# Mutational Analysis of a Minibinder Against YxjI

The target was the YxjI protein from Lapidilactobacillus; the sequence shown may be one domain of it.

Target sequence: MITYYLLNQNQSGIKSQFVFNKDYEPQFLLTGRFSFGQGTLNLLTITGDYLGRISLTKSNFVQVYQLELDHEPIGQIRKLTGVWHQFAYVSNLNWTVMGTIGSNTYQTTHGLRTIFNAEPTLFRKKLDGLQLTIQNETDILPSLLVAATLNQWSLNNQTKVNFRFNRLTNFVPD

Starting minibinder sequence: NLTKEDRKDIRELIKDLKQRVRIFRKDLKELEKSDLDPDEKEKAIKSKKNDIKIVKEFIKELKDML

Here is the predicted structure of the unmutated complex.
């Protein structure tokens, strides 16, 4: 069981942030964001070397995110723009993410096997973030990229106060 | 108003979700055959059935948009 922390905000004002290990030490860098129907999140070593990315490759009524490791496509996520339906699927990997953006709490599975859990945390009692618990070392990089994407969706949803375009339940926001 | 491209994208999303439902039903069968503690097994079965319900409702909503 392997622990990482993702922070909700860029503390330096630069376009990158650290991913911290269980001992609160920088382990990776995350750069980029999704904005205005485009963007890429890159996962880098602490020295800035490319490890993988997730890119918003299409953003019409349905958004398509492509997950890559070492420049090889390994999966995709499709979702309705501006809507969370309590789940997401990573194709090809056959990962199912279940959870709520409102609580920023997720479990990712492949069949009956847990890949990772994510939950809100107050990193070092100061900074809002997401704590990841990953079961296997082979899943670290794709788990970090998927979790970073979920965290961005959650943060973007928190700045939106209008749920009129949520089609899943036909509920009225507020 | 949905464009032709939007409708195609919705159909692809429906295909992905239908595949997820099939996988969830397979998981449910494996869970029903498992040797988990009876209380844990019942909770897991209920949770997986709820997951299937959520996804099937979303598929219905997507089909209604077409």
């Amino acid at each position: 069981m392997i622990t990482y922390y993702l922070l909700n905000q860029n503390q330096s004002g630069i376009k990158s942030q650290f991913v911290f290990n269980k001992d609160y030490e920088p382990q990776f860098l995350l750069t980029g964001r999704f904005s205005f129907g485009q963007g890429t999140l890159n996962l880098l070593t602490i020295t800035g070397d490319y490890l993988g990315r997730i890119s918003l490759t299409k953003s019409n009524f349905v958004q398509v995110y492509q997950l890559e490791l070492d420049h090889e496509p390994i999966g995709q996520i499709r979702k309705l723009t501006g809507v969370w339906h309590q789940f997401a699927y990573v194709s090809n990997l056959n990962w199912t993410v279940m959870g709520t953006i409102g609580s920023n709490t997720y479990q990712t599975t492949h069949g009956l096997r847990t890949i990772f859990n994510a939950e809100p945390t107050l990193f070092r009692k100061k900074l809002d973030g997401l704590q990841l618990t990953i079961q296997n070392e082979t899943d670290i990089l794709p788990s970090l990229l998927v979790a970073a994407t979920l965290n961005q969706w959650s943060l973007n949803n928190q700045t939106k106060v209008n749920f009129r375009f949520n089609r899943l339940t036909n509920f009225v926001p507020d | 108003n949905l464009t032709k491209e939007d409708r195609k994208d919705i159909r692809e999303l429906i295909k992905d979700l239908k595949q997820r439902v099939r996988i969830f039903r397979k998981d449910l069968k494996e869970l029903e055959k498992s040797d988990l503690d009876p209380d844990e097994k019942e909770k897991a079965i209920k949770s997986k059935k709820n997951d299937i319900k959520i996804v099937k409702e979303f598929i219905k909503e997507l089909k209604d948009m077409l």

Structures and effects alike were computed, not measured: every effect reported here rests on how a structure prediction model scored the interface.

## The two ends of helix 1

The first mutant carried two mutations near the start of the binder's helix 1, E5A and D6Y. The predicted effect of the pair was strongly negative, so the starting design remained the working design. Binder E5 had packed on target K58, formed a salt bridge with it and hydrogen-bonded to target N60, while D6 had packed on target F61. Neither replacement was placed with confidence. Alanine cannot carry the charge that paired with K58, which probably contributed, but the two mutations were not separated here.

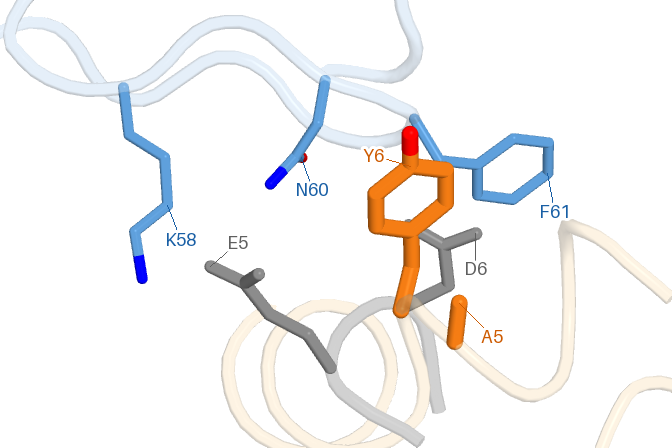
Close-up of E5A and D6Y with target residues K58, N60 and F61; the old side chains are gray, the new ones orange and the target's residues blue. In every panel, a dashed line is a polar contact in that particular model; only those that persist from model to model count as bonds in the text.

L31D lay towards the other end of helix 1. This mutation was expected to hurt, and the working design was kept. L31 had made only slight contact with target L112, a loop residue, and the aspartate had no dependable position in the model. A likely reason is that a charged side chain is poorly suited to a nonpolar leucine, whereas the original leucine matched it.

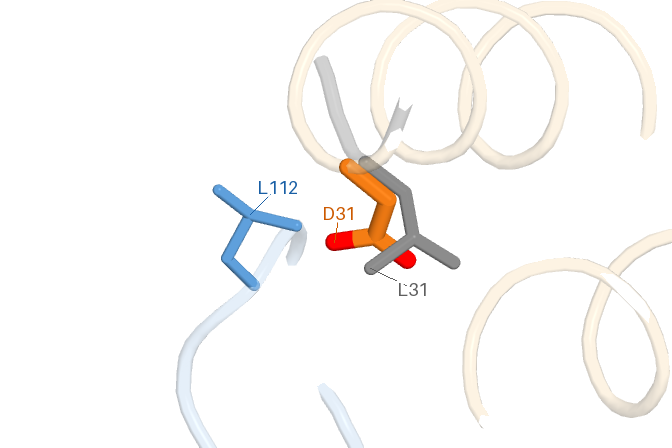
Close-up of L31D beside target residue L112.

## Helix 2 near F165, and the aromatic pair near T96

E61D shortened an acidic side chain on the binder's helix 2. Its predicted effect was neutral, and the mutation was not carried forward. E61 had only grazed target N170; D61 instead packed on target F165, in a helix of the target. Binder I23 also gained packing on target Y89, and F58 on F165. The negative charge was retained, which may be why so little changed, although the added contacts brought no predicted benefit.

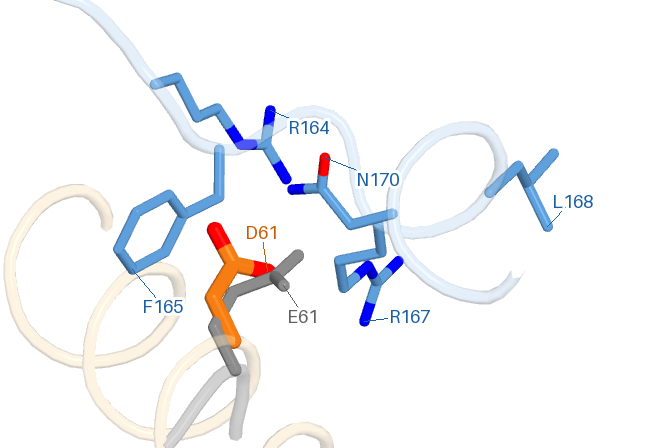
Close-up of E61D with target residues R164, F165, R167, L168 and N170.

The next mutant combined F24Y on helix 1 with D51Y on helix 2. Together they were expected to help, and both were carried into the working design. F24 had packed on target T96; Y24 kept that packing and added a hydrogen bond to T96. D51 had packed on target M98, and Y51 covered both T96 and M98. Elsewhere, binder R20 gained a hydrogen bond to Y89 and the K48 side chain one to the backbone of G111, while D9 lost its packing on K58 and E12 its packing on R78. Tyrosine offers both an aromatic ring and a polar hydroxyl, a plausible match for this mixed surface, but the pair's benefit could not be divided between its members.

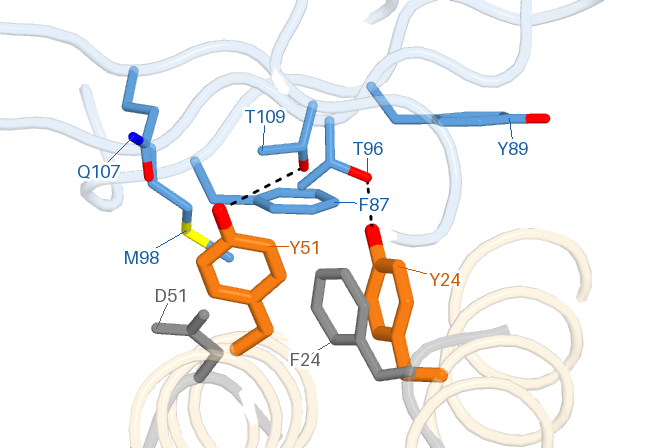
Close-up of F24Y and D51Y with target residues F87, Y89, T96, M98, Q107 and T109.

## F61, Y89 and the G111 loop

D6Q, at the start of helix 1, replaced an acid with its neutral, slightly longer relative. The predicted effect was strongly negative, and D6 was retained. In the working design, the D6 side chain had hydrogen-bonded to the backbone of F61 and packed on its surface; Q6 kept only the packing. The neighboring E5 lost its salt bridge with K58, D27 its packing on L112 and K48 its hydrogen bond to G111, while E61 gained a salt bridge with target R164. The loss of polar contacts probably mattered, though the model did not show which loss weighed most.

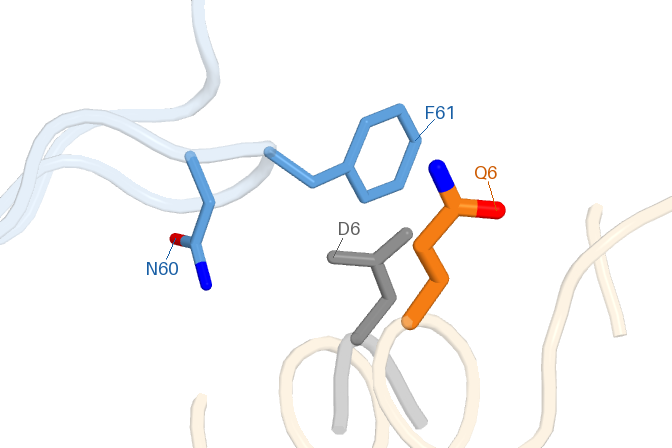
Close-up of D6Q with target residues N60 and F61.

R20K and Y51F were then introduced together, one on each helix. The mutant's predicted effect was negative, and neither mutation was kept. R20 had packed on Y89 and hydrogen-bonded to it; K20 still packed there but lost the hydrogen bond. F51 kept the contacts of Y51 with T96 and M98 and added F87. D27 and K48 again lost their contacts with L112 and G111. Lysine gave up a polar contact without gaining a nonpolar one, which may have contributed, but the two mutations remained confounded.

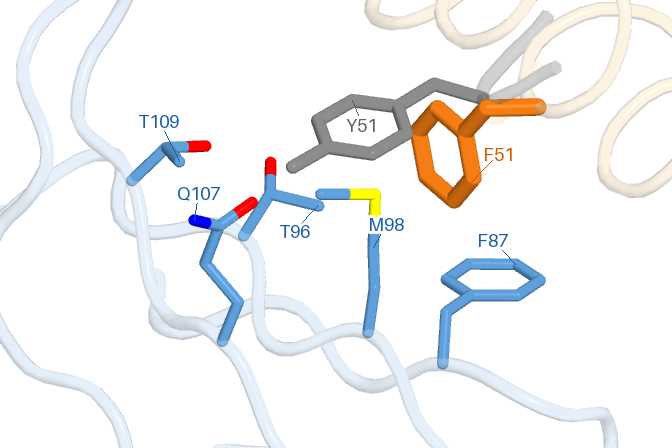
Close-up of Y51F with target residues F87, T96, M98, Q107 and T109.

K48D reversed the charge of a helix 2 residue facing the G111 loop. It was expected to hurt badly, and K48 stayed. The lysine side chain had hydrogen-bonded to the backbone of G111, and no confident contact replaced it. An aspartate is shorter as well as oppositely charged, so it was probably a poor substitute for that reach.

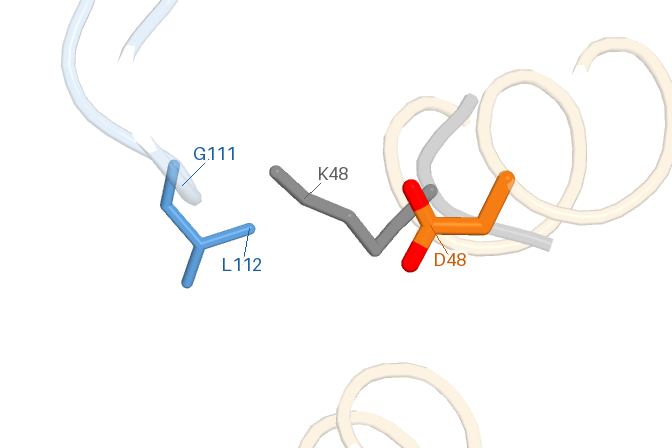
Close-up of K48D with target residues G111 and L112.

## The L80 to F87 surface and K58

L2H, in the loop before helix 1, was paired with L62R on helix 2. The predicted effect was strongly negative, and the working design did not change. L2 had packed on F61 and L62 on target L80, a strand residue; neither new side chain was placed with confidence. Both mutations replaced a nonpolar side chain with a more polar one against a nonpolar partner, a likely disadvantage, but this mutant alone did not show which did the damage.

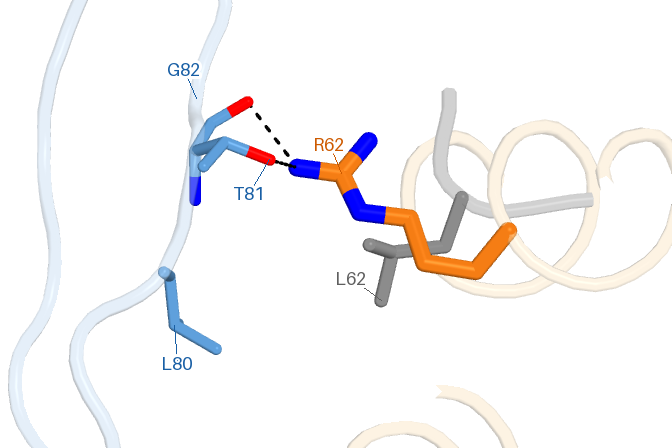
Close-up of L62R with target residues L80, T81 and G82.

F58N and L62M changed two helix 2 residues on the same surface. The predicted effect of the pair was neutral, and the original residues were kept. F58 had packed on L80, H85 and F87; N58 contacted only H85, adding a hydrogen bond to it. M62 preserved the packing on L80. Methionine is nonpolar like leucine, which fits its retained contact, while the new hydrogen bond may have offset some of the packing lost at position 58.

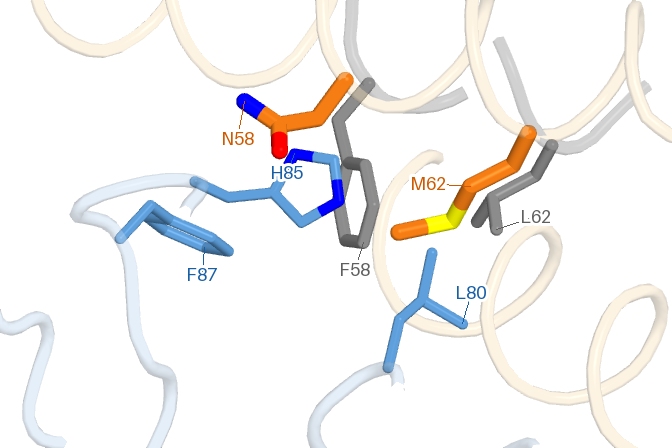
Close-up of F58N and L62M with target residues L80, H85 and F87.

E5K returned to the start of helix 1, this time as a single mutation. Its predicted effect was strongly negative, so E5 remained. The glutamate had formed a salt bridge with K58, whereas the lysine only brushed against N60. Here the inference was comparatively direct: a positive side chain was placed near a positive target residue, replacing attraction with repulsion.

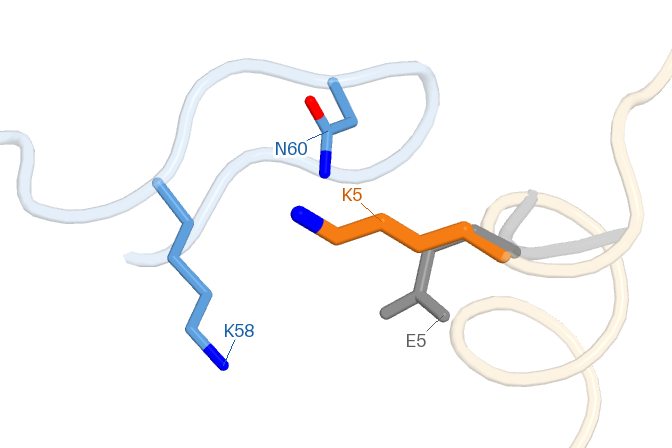
Close-up of E5K with target residues K58 and N60.

E5S and D9R altered both acidic residues facing K58. Together they were expected to hurt badly, and neither was carried forward. E5 and D9 had each formed a salt bridge with K58, and D9 had also packed on V62, a strand residue of the target. Neither replacement had a confident position. Losing both negative charges, with a positive one introduced at position 9, probably disfavored the contact with K58, although the two contributions were not separated.

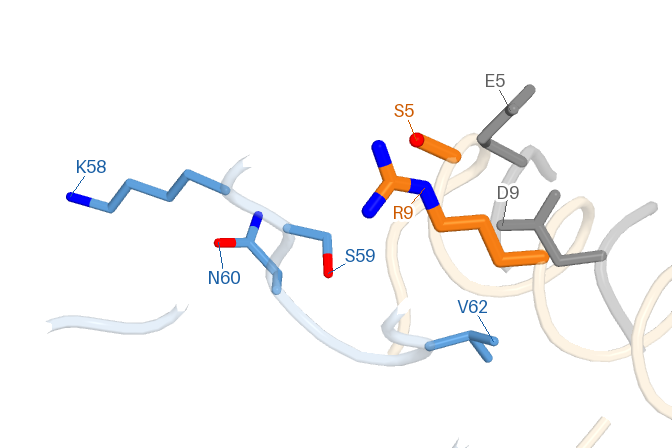
Close-up of E5S and D9R with target residues K58, S59, N60 and V62.

## T96 and the L112 loop

Y24F removed only the hydroxyl group from Y24 on helix 1, restoring the residue of the starting design while leaving Y51 in place. The predicted effect was strongly negative, and Y24 was kept. The tyrosine had packed on T96 and hydrogen-bonded to it; the phenylalanine made no confident contact. The lost hydroxyl was the only chemical difference, so its polar interaction probably mattered in this version of the interface.

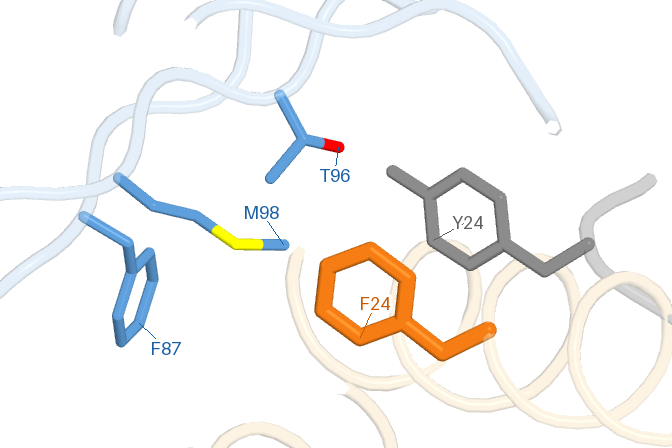
Close-up of Y24F with target residues F87, T96 and M98.

E30I replaced an acid near the end of helix 1 with a branched nonpolar residue. This was expected to help, and I30 joined the working design. E30 had made only marginal contact with L112, whereas I30 packed against it; D27 lost its packing on G111. The likely advantage was a nonpolar side chain meeting a nonpolar one where a charge had found no partner.

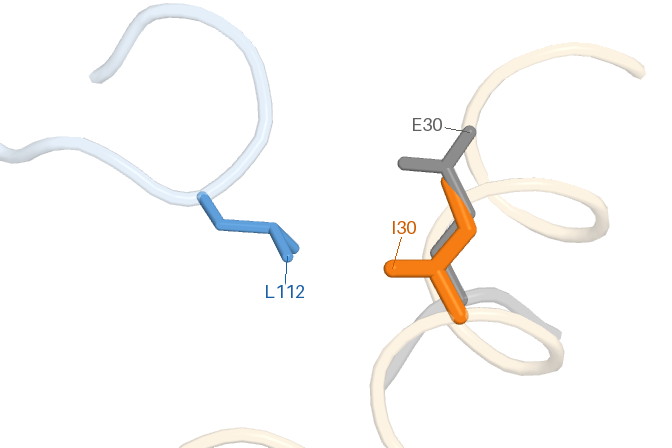
Close-up of E30I with target residue L112.

## Helix 2 against F87, and helix 1 against Y89

V55A and F58W were combined on helix 2. The predicted effect was strongly negative, and both original residues stayed. V55 had packed on F87, but A55 scarcely reached it. W58 kept L80 and H85, lost F87 and gained target V83. The binder's modelled pose also shifted: D9 gained packing on K58 and L13 on L80, while D6, R20 and K48 lost their hydrogen bonds to F61, Y89 and G111. The changes in side-chain size probably disturbed the fit around F87, but the mutant did not assign the loss to either one.

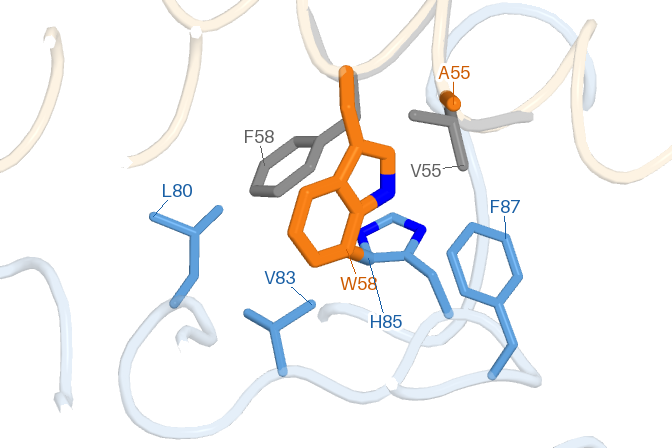
Close-up of V55A and F58W with target residues L80, V83, H85 and F87, the old binder laid onto the new pose.

R20M exchanged a charged helix 1 side chain for a flexible nonpolar one. The predicted effect was strongly positive, and M20 entered the working design. R20 had packed on Y89 and hydrogen-bonded to it; M20 packed on F87, A88, Y89 and T96. E5 and D9 gained packing on K58, and E12 on R78. Hydrogen bonds from D6 to F61, Y24 to T96 and K48 to G111 disappeared, so the expected gain did not depend on them. Broader nonpolar packing was the likeliest reason.

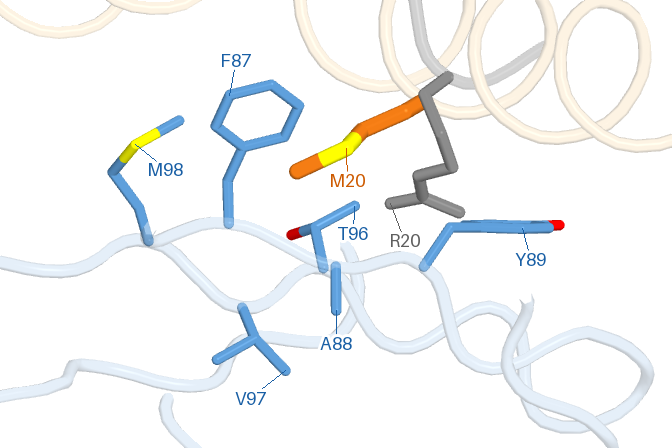
Close-up of R20M with target residues F87, A88, Y89, T96, V97 and M98, the old binder laid onto the new pose.

## R78, F61 and F165

E12D on helix 1 was tested with V55A on helix 2. The pair was expected to hurt, and the working design was retained. D12 kept the packing of E12 on R78 and added a salt bridge, while A55 again made only faint contact with F87. Y24 regained its hydrogen bond to T96, and Y51 gained packing on F87 and a hydrogen bond to the backbone of G99. E5 lost packing on K58, L13 on V62 and M20 on A88. Reduced nonpolar packing may have outweighed the new polar contacts, but the two mutations were not isolated.

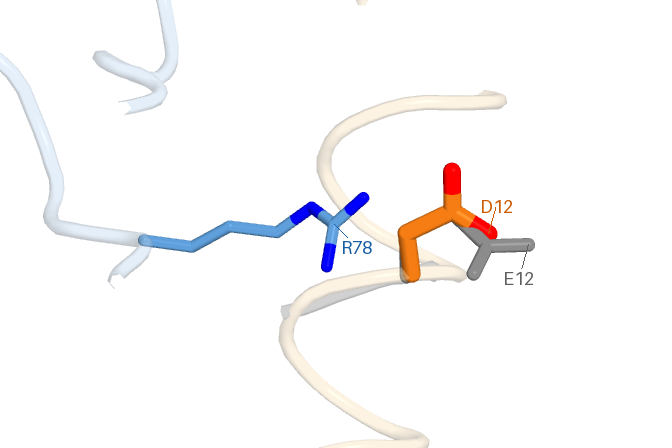
Close-up of E12D with target residue R78.

L2R placed a long, positively charged side chain in the loop before helix 1. The predicted effect was neutral, and L2 was kept. Both residues packed on F61. The hydrocarbon part of arginine can cover a nonpolar surface, which may explain the tolerance. D9 lost packing on K58, M20 on F87 and F58 on F165, without a clear predicted penalty.

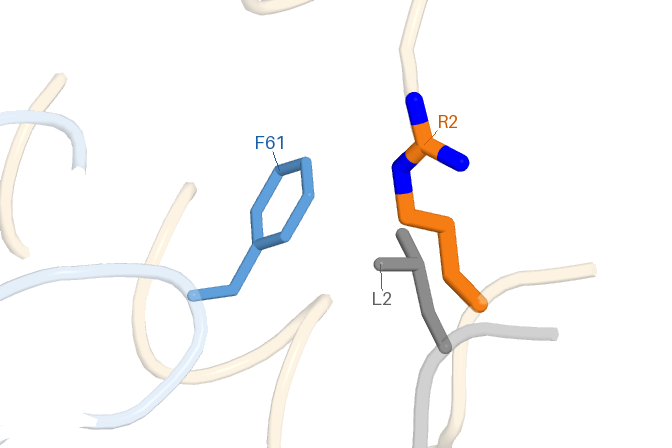
Close-up of L2R with target residue F61.

F58T replaced a large aromatic residue on helix 2 with a small polar one. Its predicted effect was neutral, and it was not adopted. F58 had packed on L80, H85, F87 and F165; T58 retained only H85 and F87, and E61 lost its packing on F165. The smaller residue naturally covered less surface, but the contacts did not explain why this cost so little.

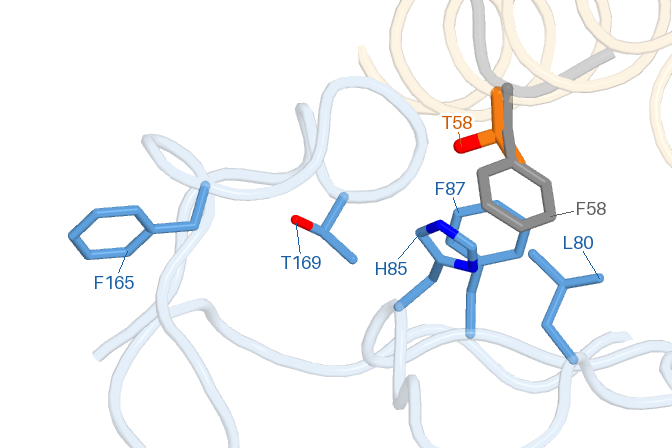
Close-up of F58T with target residues L80, H85, F87, F165 and T169.

D6A removed the acidic group near F61. The predicted effect was neutral, and D6 remained. Both residues packed on F61. E5 and D9 lost packing on K58, and M20 lost F87. The hydrogen bond from D6 to the F61 backbone had already been absent from this working design, which may explain why alanine was tolerated.

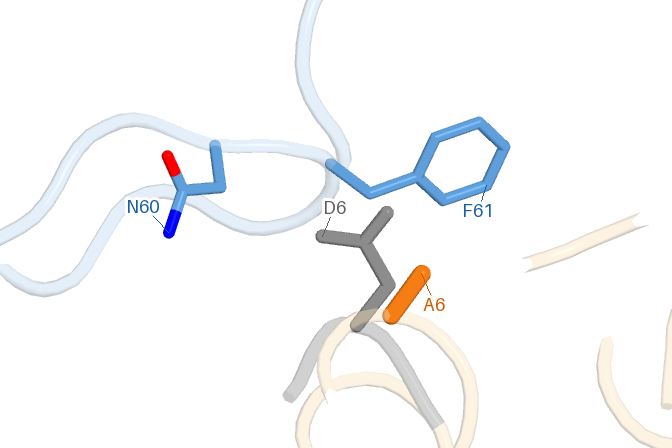
Close-up of D6A with target residues N60 and F61.

## The complete interface

The best design overall was therefore the one carrying F24Y, D51Y, E30I and R20M. Its predicted improvement over the starting design was large.

Final minibinder sequence: NLTKEDRKDIRELIKDLKQMVRIYRKDLKILEKSDLDPDEKEKAIKSKKNYIKIVKEFIKELKDML

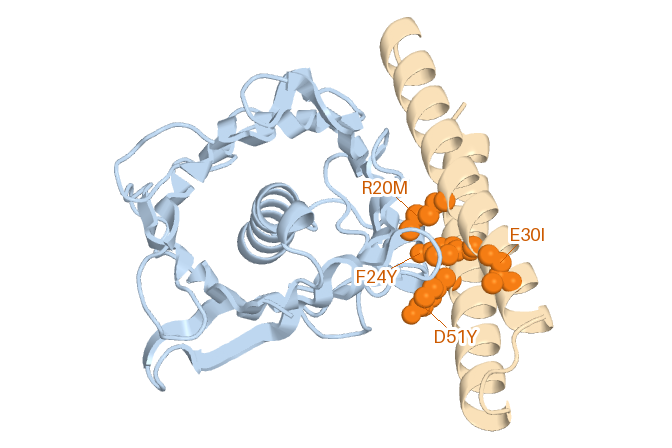
The whole final complex, with the target pale blue, the binder pale orange and the side chains that differ from the start shown as orange spheres.

## What this target wants from a binder

The predictions favored a nonpolar center flanked by well-placed charges. At position 20, methionine suited the target's F87, A88, Y89 and T96 better than arginine; lysine there lost only as part of a pair. Near L112, the predictions favored isoleucine at position 30 and leucine at 31, and disfavored an acid at either.

Near K58, they favored a negative side chain at position 5. Lysine failed there alone, and alanine and serine failed in combinations. An acid at position 9 also suited K58, but arginine there was tested only alongside E5S. D16 formed a salt bridge with R78 in the final model, although no mutation tested it.

Tyrosines at positions 24 and 51 suited the T96 and M98 region as a pair. Phenylalanine at 24 was strongly disfavored before M20 was introduced, but the hydrogen bond to T96 was later lost without preventing a predicted gain. The separate value of Y51 remained unresolved.

On helix 2, a nonpolar residue at position 62 seemed suited to L80: methionine was tolerated within a pair, while arginine appeared in a strongly disfavored one. Valine at 55 was a cautious choice, since alanine occurred in two losing pairs but was never tested alone. Position 58 was more permissive, accepting threonine alone and asparagine within a pair; tryptophan lost only alongside V55A.

Positions 2 and 6 called for restraint in drawing rules. Arginine was tolerated at 2, and alanine at 6 in the later design, although glutamine at 6 had been strongly disfavored earlier. K48D was also best avoided, even though the lysine's hydrogen bond to G111 was not essential to the final design. Overall, the predictions favored matching nonpolar surface with nonpolar side chains, keeping acids near K58, and judging each polar contact in the context of the whole interface.